Mutating an antibody Fv against a bacterial CULT domain-containing protein

Target sequence: MIRCRACGAPITRRAWAIRVRDAHEHTVFNPAGLVFRIGCFVEAPGVRPFGPRSTAFSWFPGHAWMVSACAGCGCHLGWLFLAEPSAPGAPARPPVFHGLVLDRLVEGAGDSPSTPSA

Starting Fv (heavy chain H: and light chain L:, each numbered sequentially; target residues take no prefix): VH: EVQLQQSGVELVRAGSSVKMSCKASGYTSTGYIMNWVKQRPGQGLEWIGYNFLGLFLITYNEKFKGKTTLTVDKSSNTAYMQLRSLTSEDSAVYFCARTGSPFMLFTSAYWGQGTTLTVSS VL: DIQMTQIPSSLSASLGDRVSISCRASQDIRKFLNWYQQKPDGTIKLLIYFASNLHSGVPSRFSGSGSGTDYSLTISNLEQEDIATYFCQQLYGNTYTFGGGTKLEIK

The two are predicted to dock like this:
């Protein structure tokens, strides 16, 4: 189980890791110079996307994004990526995936629930 | 201790525009969310929108989308809200409210003192 | 938009009393709910975030509870400084709507 580093809430599983553009992990930069090391996942039940979808500065061409937060504590954990309509005959691409900031996640803590400290 | 200092009282004519400021002391604003909130006399609070500073996401309440523009000047650590095509319905106190920690998205821990806008005909 | 119904709109109580304020959302907001205090001079403070978490520096006589659509703020052992208007806000929907407010007076 992969959990939120801030609150311990369950976020995703290693088994749901996928490759997008030939890699699971991507080190990405935004125009403000922020650096994120993200992992791609097909499912992430512990996050909640919020706000409008946007194509601005998308790291995955052909995908819009929404910001995703931990459903347990509201910290920023990454983005939901949503495939935009494409031209007929365009290469297949995943319709939906999650790009999660790996530094804000922890793995381990077993499969047993634990009481996070506040 | 973060302090949010808002610009002073504004008295403006209907039809004009106004740009009010919200300056944060101390930290750079990257990773914080700055919300803006309207309060008309005798009425409750109304969320206008936010700027997710440094992630290039600005979100408006649909009601305010054609009325407002949210910007930030990083060098002065100052957020701005511009209101345009002013009417008497825009007369209100406007608050800025920032999240308490970077990348903690839903906890508006710090509030400015409010800017009072009066729109005269 | 998610509608927030806050009751009562006004409340009069005595020092030392325990009072509760209710907010109901028009749909499940999954505890994405904050409580704020607005003092008579207009200043606003966060009291409670995520339905039940006490913000740093807020007295422990304030508590929040609820889930789904129904939420409450409880103030025990009322003090003079608690004269204020209290607001809930949901942060689950696309528009972060506030409740209508509850004006608390102390007799």
């Amino acid at each position: 189980m992969i959990r939120c580093r801030a609150c311990g809430a369950p976020i995703t599983r290693r088994a749901w890791a996928i490759r997008v553009r030939d890699a699971h992990e991507h080190t990405v930069f935004n125009p403000a110079g922020l650096v994120f090391r993200i992992g791609c996942f097909v499912e992430a039940p512990g996050v909640r996307p919020f706000g409008p979808r946007s194509t601005a500065f998308s790291w995955f061409p052909g995908h819009a994004w929404m910001v995703s937060a931990c459903a347990g504590c509201g910290c920023h954990l990454g983005w939901l990526f949503l495939a935009e309509p494409s031209a007929p005959g365009a290469p297949a691409r995943p319709p939906v995936f999650h790009g999660l900031v790996l530094d804000r996640l922890v793995e381990g803590a077993g499969d047993s629930p634990s009481t996070p400290s506040a | 201790e973060v302090q949010l200092q808002q610009s002073g009282v504004e008295l403006v004519r209907a039809g004009s525009s106004v740009k009010m400021s919200c300056k944060a002391s101390g930290y750079t604003s990257t990773g914080y969310i700055m919300n803006w909130v309207k309060q008309r006399p005798g009425q409750g609070l109304e969320w206008i929108g936010y700027n997710f500073l440094g992630l290039f996401l600005i979100t408006y309440n649909e009601k305010f989308k054609g009325k407002t523009t949210l910007t930030v000047d990083k060098s002065s650590n100052t957020a701005y809200m511009q209101l345009r095509s002013l009417t008497s319905e825009d007369s209100a106190v406007y608050f800025c409210a920032r999240t308490g920690s970077p990348f903690m998205l839903f906890t508006s821990a710090y509030w400015g003192q409010g800017t009072t806008l009066t729109v005269s005909s | 938009d998610i509608q927030m119904t806050q009751i009562p709109s006004s409340l009069s109580a005595s020092l030392g009393d325990r009072v509760s304020i209710s907010c109901r959302a028009s749909q499940d907001i999954r505890k994405f709910l904050n409580w704020y205090q607005q003092k008579p001079d207009g200043t606003i403070k966060l009291l409670i975030y995520f339905a039940s978490n006490l913000h740093s520096g807020v007295p422990s006589r304030f508590s929040g509870s609820g889930s789904g659509t129904d939420y409450s703020l409880t103030i025990s052992n009322l003090e003079q400084e608690d004269i204020a208007t209290y607001f809930c806000q949901q942060l689950y929907g696309n528009t972060y709507t506030f409740g209508g407010g509850t004006k608390l007076e102390i007799k």

All structures and binding outcomes here are computational predictions, and none comes from an assay.

The H:Phe103Ile/L:Phe32Trp substitution is predicted to enhance affinity for the target. In CDR-H3, H:Ile103 keeps the backbone hydrogen bond with His76 and the contact with Arg104, but packs on Cys75 instead of His76. In CDR-L1, L:Trp32 still lies against Arg48 and Ala71 and adds a hydrogen bond to the Ala71 backbone, which phenylalanine cannot donate. The pose shifts, bringing L:Phe50 onto Gly72 and costing heavy-chain contacts with Asn30, Ala32 and Leu34. Either mutation could be responsible for the gain, and the variant becomes the current lead.

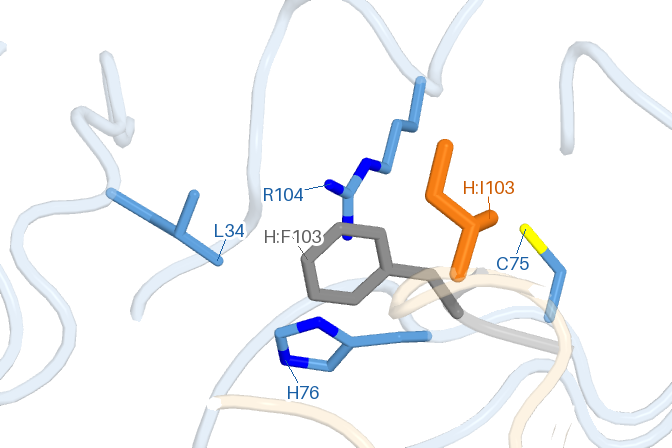
H:Phe103Ile near Cys75, His76 and Arg104, with the old side chain gray, the new one orange and target residues blue. Only one of the repeated predictions is pictured each time, with dashes for its possible hydrogen bonds; a bond that most other predictions lack is treated as absent in the text.

After H:Leu105His/L:Tyr96Trp, the binder likely binds far more loosely. H:Leu105 in CDR-H3 rests on Phe50 and His76. Histidine hydrogen-bonds to the His76 backbone and touches Cys75 but leaves Phe50, while H:Ile103 loses Arg104. L:Trp96 in CDR-L3 gives up the tyrosine's faint contact with Phe50. A polar ring may be a poor replacement for leucine on this hydrophobic surface.

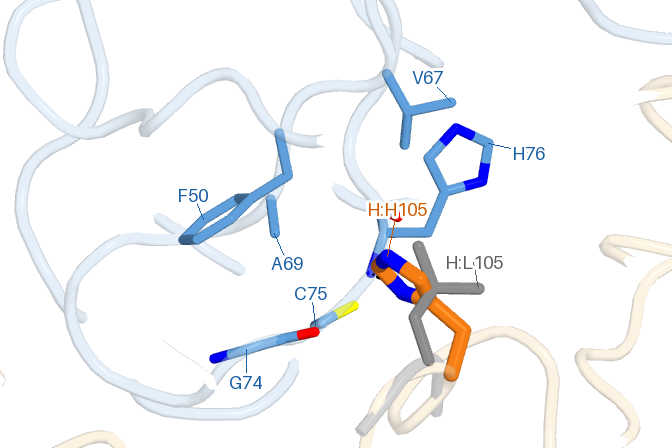
H:Leu105His with Phe50, Cys75 and His76.

Here H:Tyr50Lys/H:Leu57Asn sharply lowers predicted binding. Both positions are in CDR-H2. H:Lys50 packs on Phe50, which the tyrosine only grazes, and H:Asn57 keeps Trp65 and adds Pro52. Contacts alone do not explain the drop, but burying a charge and an amide against nonpolar residues plausibly costs more in lost hydration than it returns.

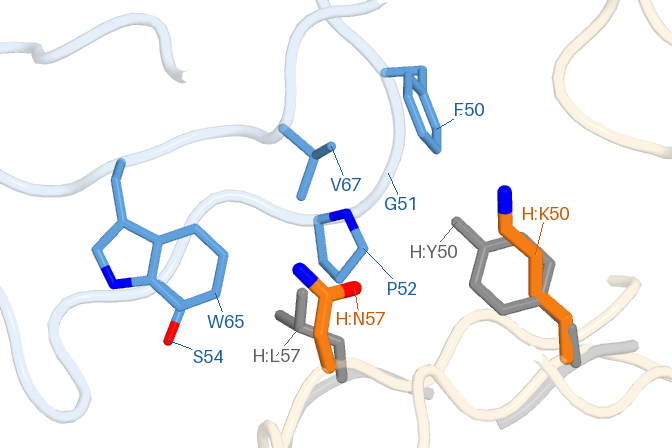
H:Leu57Asn and H:Tyr50Lys with Phe50, Pro52 and Trp65.

There is reason to expect that H:Thr30Leu/H:Leu55Lys makes binding weaker. In CDR-H1, threonine packs on Ala32, whereas H:Leu30 only brushes it. In CDR-H2, H:Leu55 sits against Asn30 and Pro31, but lysine finds no stable partner, perhaps because its charged tip prefers solvent.

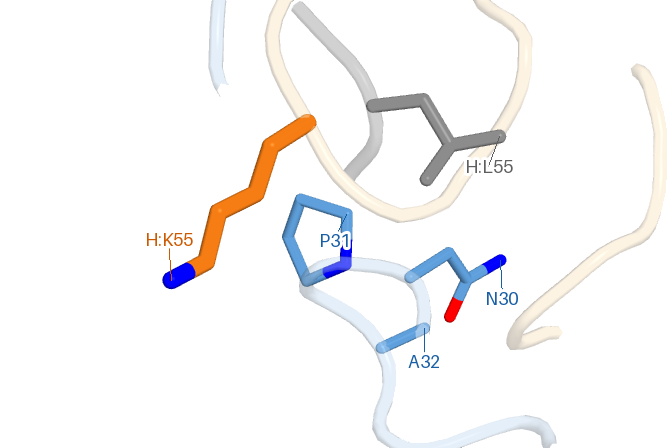
H:Leu55Lys with Asn30, Pro31 and Ala32.

The H:Pro102Leu/H:Phe106Tyr substitution is predicted to reduce affinity greatly. In the current lead, H:Pro102 skims His76 and H:Phe106 packs on Phe50 and Gly74. The variant cannot be placed reliably on the target, so its contacts are unknown. Removing proline may loosen CDR-H3, or the added hydroxyl may fit poorly.

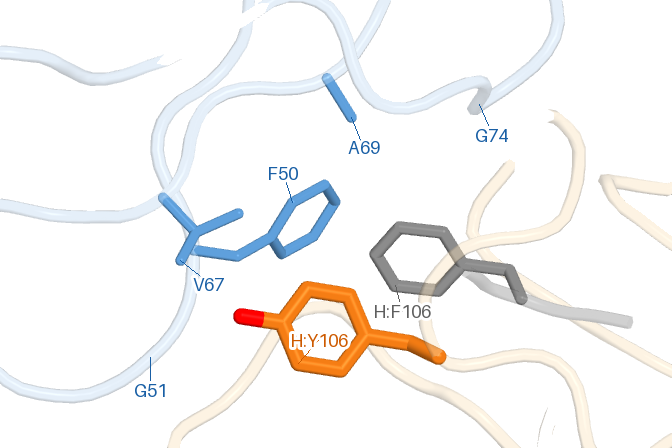
H:Phe106Tyr with Phe50, Ala69 and Gly74.

After H:Tyr50Phe/H:Gly54Ala/H:Pro102Val/H:Leu105Phe, the binder likely binds much more loosely. H:Phe50 settles onto the target's Phe50, and the H:Ala54 backbone bonds to Asn30 where glycine only grazes Pro31. H:Phe105 keeps the leucine's partners and adds Val67 and a backbone bond with Gly74. H:Val102 loses the light touch on His76, and H:Leu57 trades Trp65 for Val67. These mostly richer contacts do not account for the result.

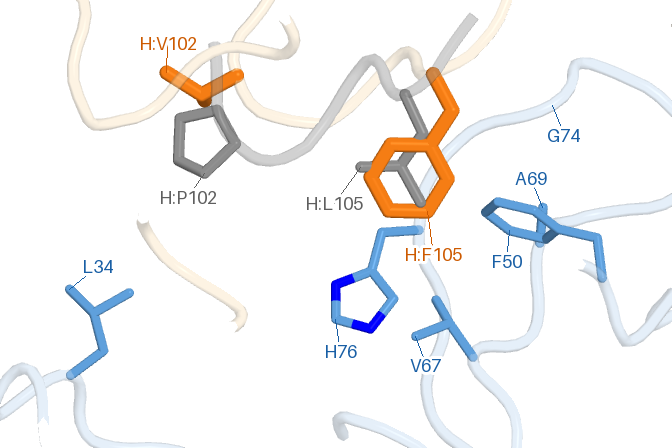
H:Leu105Phe and H:Pro102Val with Phe50, Val67, Gly74 and His76.

Here H:Pro102Thr/L:Tyr92Arg lowers predicted binding. H:Thr102 remains at the margin, near His76 and Arg104. In CDR-L3, L:Tyr92 packs on Arg48; the arginine bonds to it through the backbone but brings a second positive charge close by. Repulsion is a reasonable suspect, though the loss of proline may also contribute.

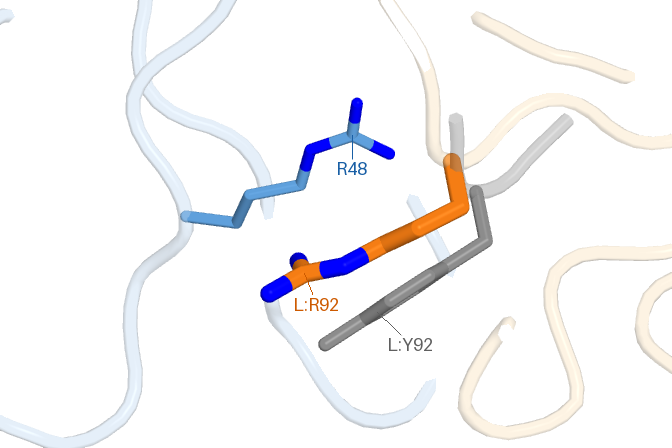
L:Tyr92Arg beside Arg48.

There is reason to expect that H:Gly31Leu/H:Gly54Asn/H:Leu55Arg/H:Leu57Met makes binding far weaker. H:Leu31 in CDR-H1 newly reaches Phe36, and H:Met57 exchanges Trp65 for Pro52 and Val67. However, H:Asn54 and H:Arg55 hold no lasting contact, giving up Asn30 and Pro31, and L:Tyr92 stops packing on Arg48. As with lysine, a positive charge at H:55 seems to pull this part of the loop off the target.

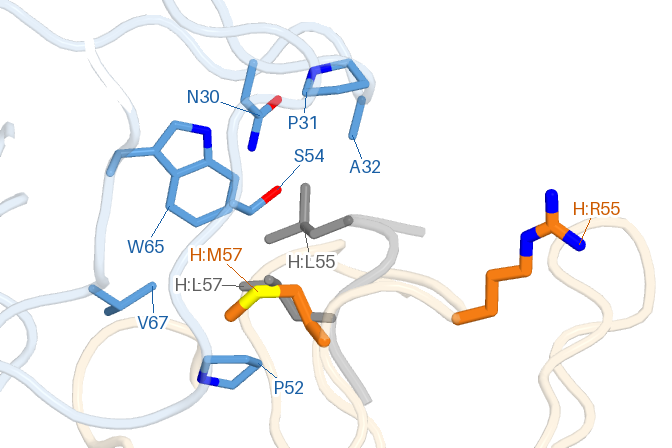
H:Leu57Met and H:Leu55Arg with Asn30, Pro31, Pro52, Trp65 and Val67.

The H:Leu53Pro/H:Gly100Ser substitution is predicted to enhance affinity. Neither position, in CDR-H2 and CDR-H3 respectively, holds a target contact before or after. Nearby, the H:Gly54 backbone regains its bond to Asn30 and H:Leu55 gains Phe36 and Val67, while H:Leu57 leaves Trp65. Adding proline and removing glycine both restrict the backbone, so the loops may be better shaped for binding. This variant is now the current lead.

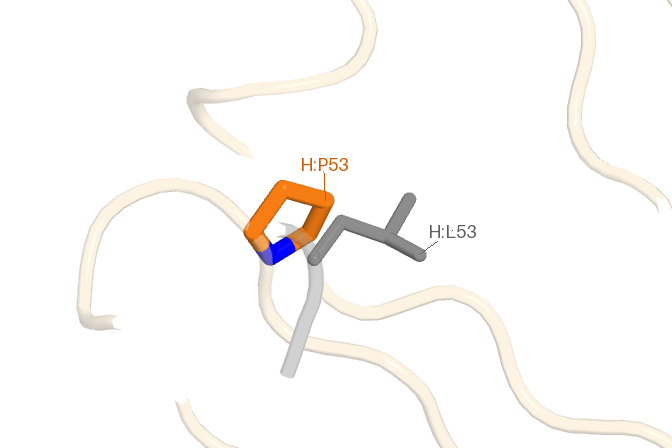
H:Leu53Pro, with no target residue near enough to be drawn.

After H:Gly54Lys/H:Leu105Met/L:Tyr92Leu/L:Tyr96Arg, the binder likely binds far more loosely. H:Lys54 retains the Asn30 bond and reaches Leu34, H:Met105 adds Val67 to the leucine's contacts, and L:Arg96 grazes Phe50 as tyrosine does. L:Leu92 packs on Arg48 without the backbone bond, and L:Trp32 loses its bond to Ala71. The lost bonds or the two new charges could matter, but their effects cannot be separated.

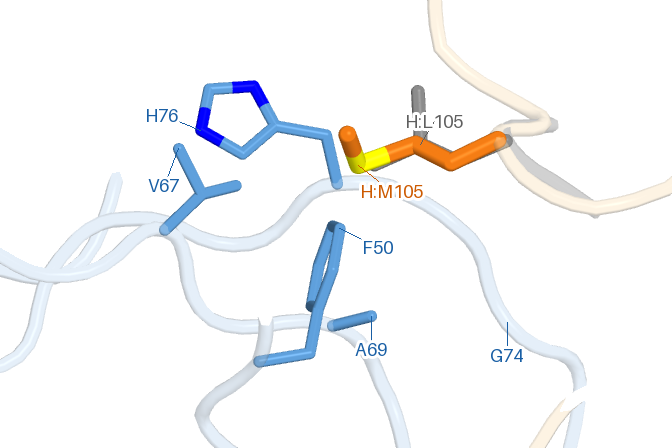
H:Leu105Met with Phe50, Val67, Gly74 and His76.

Here H:Leu55Val/L:Phe50Leu keeps predicted binding about steady. H:Leu55 packs on Phe36, Val67 and His76, while the shorter valine makes only glancing contacts. In CDR-L2, L:Phe50 covers Gly72, Cys73 and Gly74, and leucine keeps only Cys73. New contacts may compensate, as H:Leu57 returns to Trp65 and L:Trp32 reaches Gly74, although the latter loses its Ala71 bond. The current lead stays unchanged.

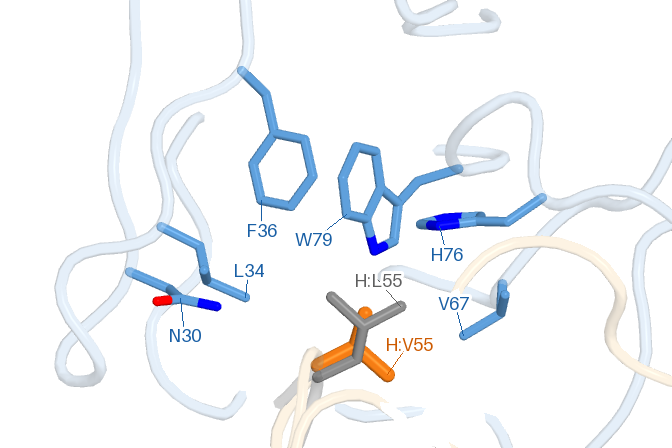
H:Leu55Val with Phe36, Val67, His76 and Trp79.

There is reason to expect that H:Ile58Thr/L:Trp32Tyr makes binding much weaker. H:58 in CDR-H2 only skims Pro52 with either side chain. L:Tyr32 hydrogen-bonds to the Cys70 backbone but gives up the tryptophan's packing on Arg48 and Ala71 and its Ala71 bond. The broad indole's packing is the likelier loss, though it is not tested alone.

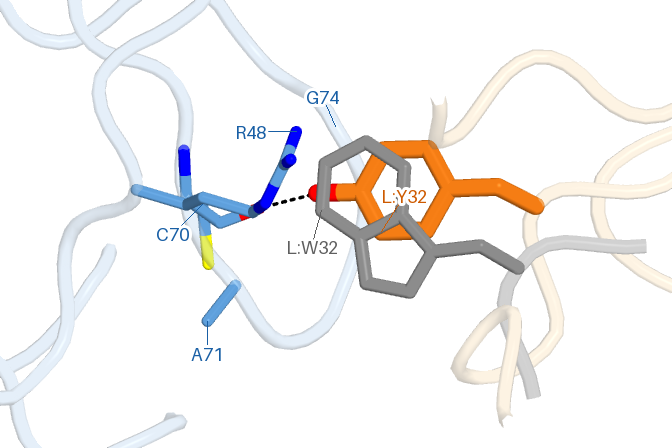
L:Trp32Tyr with Arg48, Cys70 and Ala71.

The H:Ser29Val/H:Gly31Asp/H:Ile33Leu/L:Leu91Thr substitution is predicted to enhance affinity. The three CDR-H1 positions make no stable target contact before or after. L:Thr91 in CDR-L3 gains a backbone bond to Arg48, though leucine also makes it in some earlier variants. H:Phe106 gains Arg48 and Ala69, and H:Leu57 gains Phe50. H:Leu55 loses Val67, L:Tyr92 its Arg48 packing and L:Trp32 its Ala71 bond, so that bond appears dispensable. The benefit may come from reseating the loops, and the variant becomes the current lead.

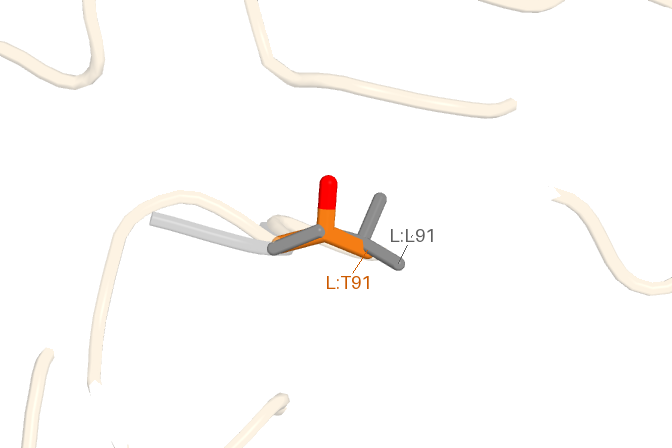
L:Leu91Thr, with no target residue close enough to appear.

After H:Leu105Ala/L:Leu54Val/L:Tyr92Phe/L:Tyr96Ile, the binder likely binds far more loosely. H:Ala105 keeps the backbone bond with Gly74 but is too short to pack on Phe50 and His76, and H:Ile103 loses Arg104. L:Phe92 keeps its Arg48 bond and adds packing, L:Ile96 no longer grazes Phe50, and L:54 in CDR-L2 stays off the target. A gap left at H:105 is a plausible cause.

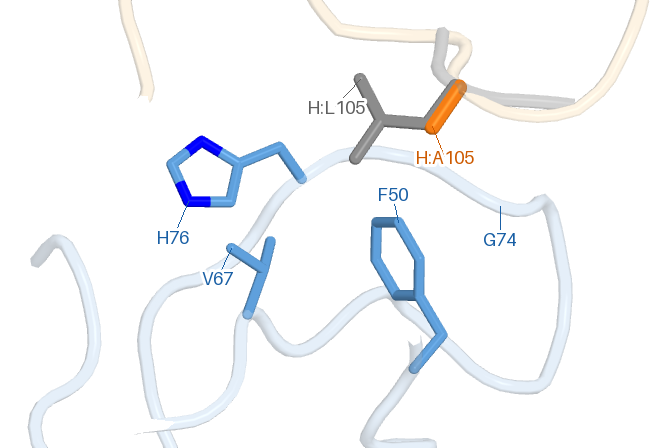
H:Leu105Ala with Phe50, Gly74 and His76.

The best design overall carries H:Ser29Val/H:Gly31Asp/H:Ile33Leu/H:Leu53Pro/H:Gly100Ser/H:Phe103Ile/L:Phe32Trp/L:Leu91Thr. Its interface is modelled with confidence, and it is predicted to bind far better than the starting Fv.

Final sequence: VH: EVQLQQSGVELVRAGSSVKMSCKASGYTVTDYLMNWVKQRPGQGLEWIGYNFPGLFLITYNEKFKGKTTLTVDKSSNTAYMQLRSLTSEDSAVYFCARTSSPIMLFTSAYWGQGTTLTVSS VL: DIQMTQIPSSLSASLGDRVSISCRASQDIRKWLNWYQQKPDGTIKLLIYFASNLHSGVPSRFSGSGSGTDYSLTISNLEQEDIATYFCQQTYGNTYTFGGGTKLEIK

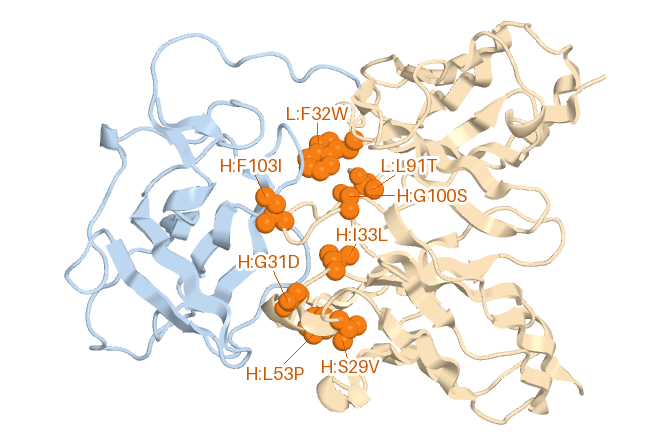
The final complex, with the target pale blue, the binder pale orange and side chains that differ from the start as orange spheres.

The predictions favor hydrophobic side chains anchored by backbone hydrogen bonds. In CDR-H3, H:Ile103 and H:Met104 pack on Cys75, H:Leu105 and H:Phe106 pack on Phe50, and the loop's backbone pairs with Gly74 and His76. In CDR-H2, H:Gly54 bonds to Asn30, H:Leu55 meets His76, and H:Tyr50 and H:Leu57 cover Phe50, with aliphatic residues preferred at H:55 and H:57. H:Phe56, never mutated, spans Pro31, Ala32, Phe57 and Trp65. Arg48 is best met by the large ring of L:Trp32 and the backbones of L:Thr91 and L:Tyr92. Changes off the interface that may shape the loops are also worth trying.

The predictions disfavor positive charge at H:50, H:55 or L:92, asparagine at H:57 and tyrosine at L:32. Every variant replacing H:Pro102, H:Leu105 or L:Tyr96 also fares worse, even when it adds contacts. Because mutations always come in groups, these preferences remain inferences.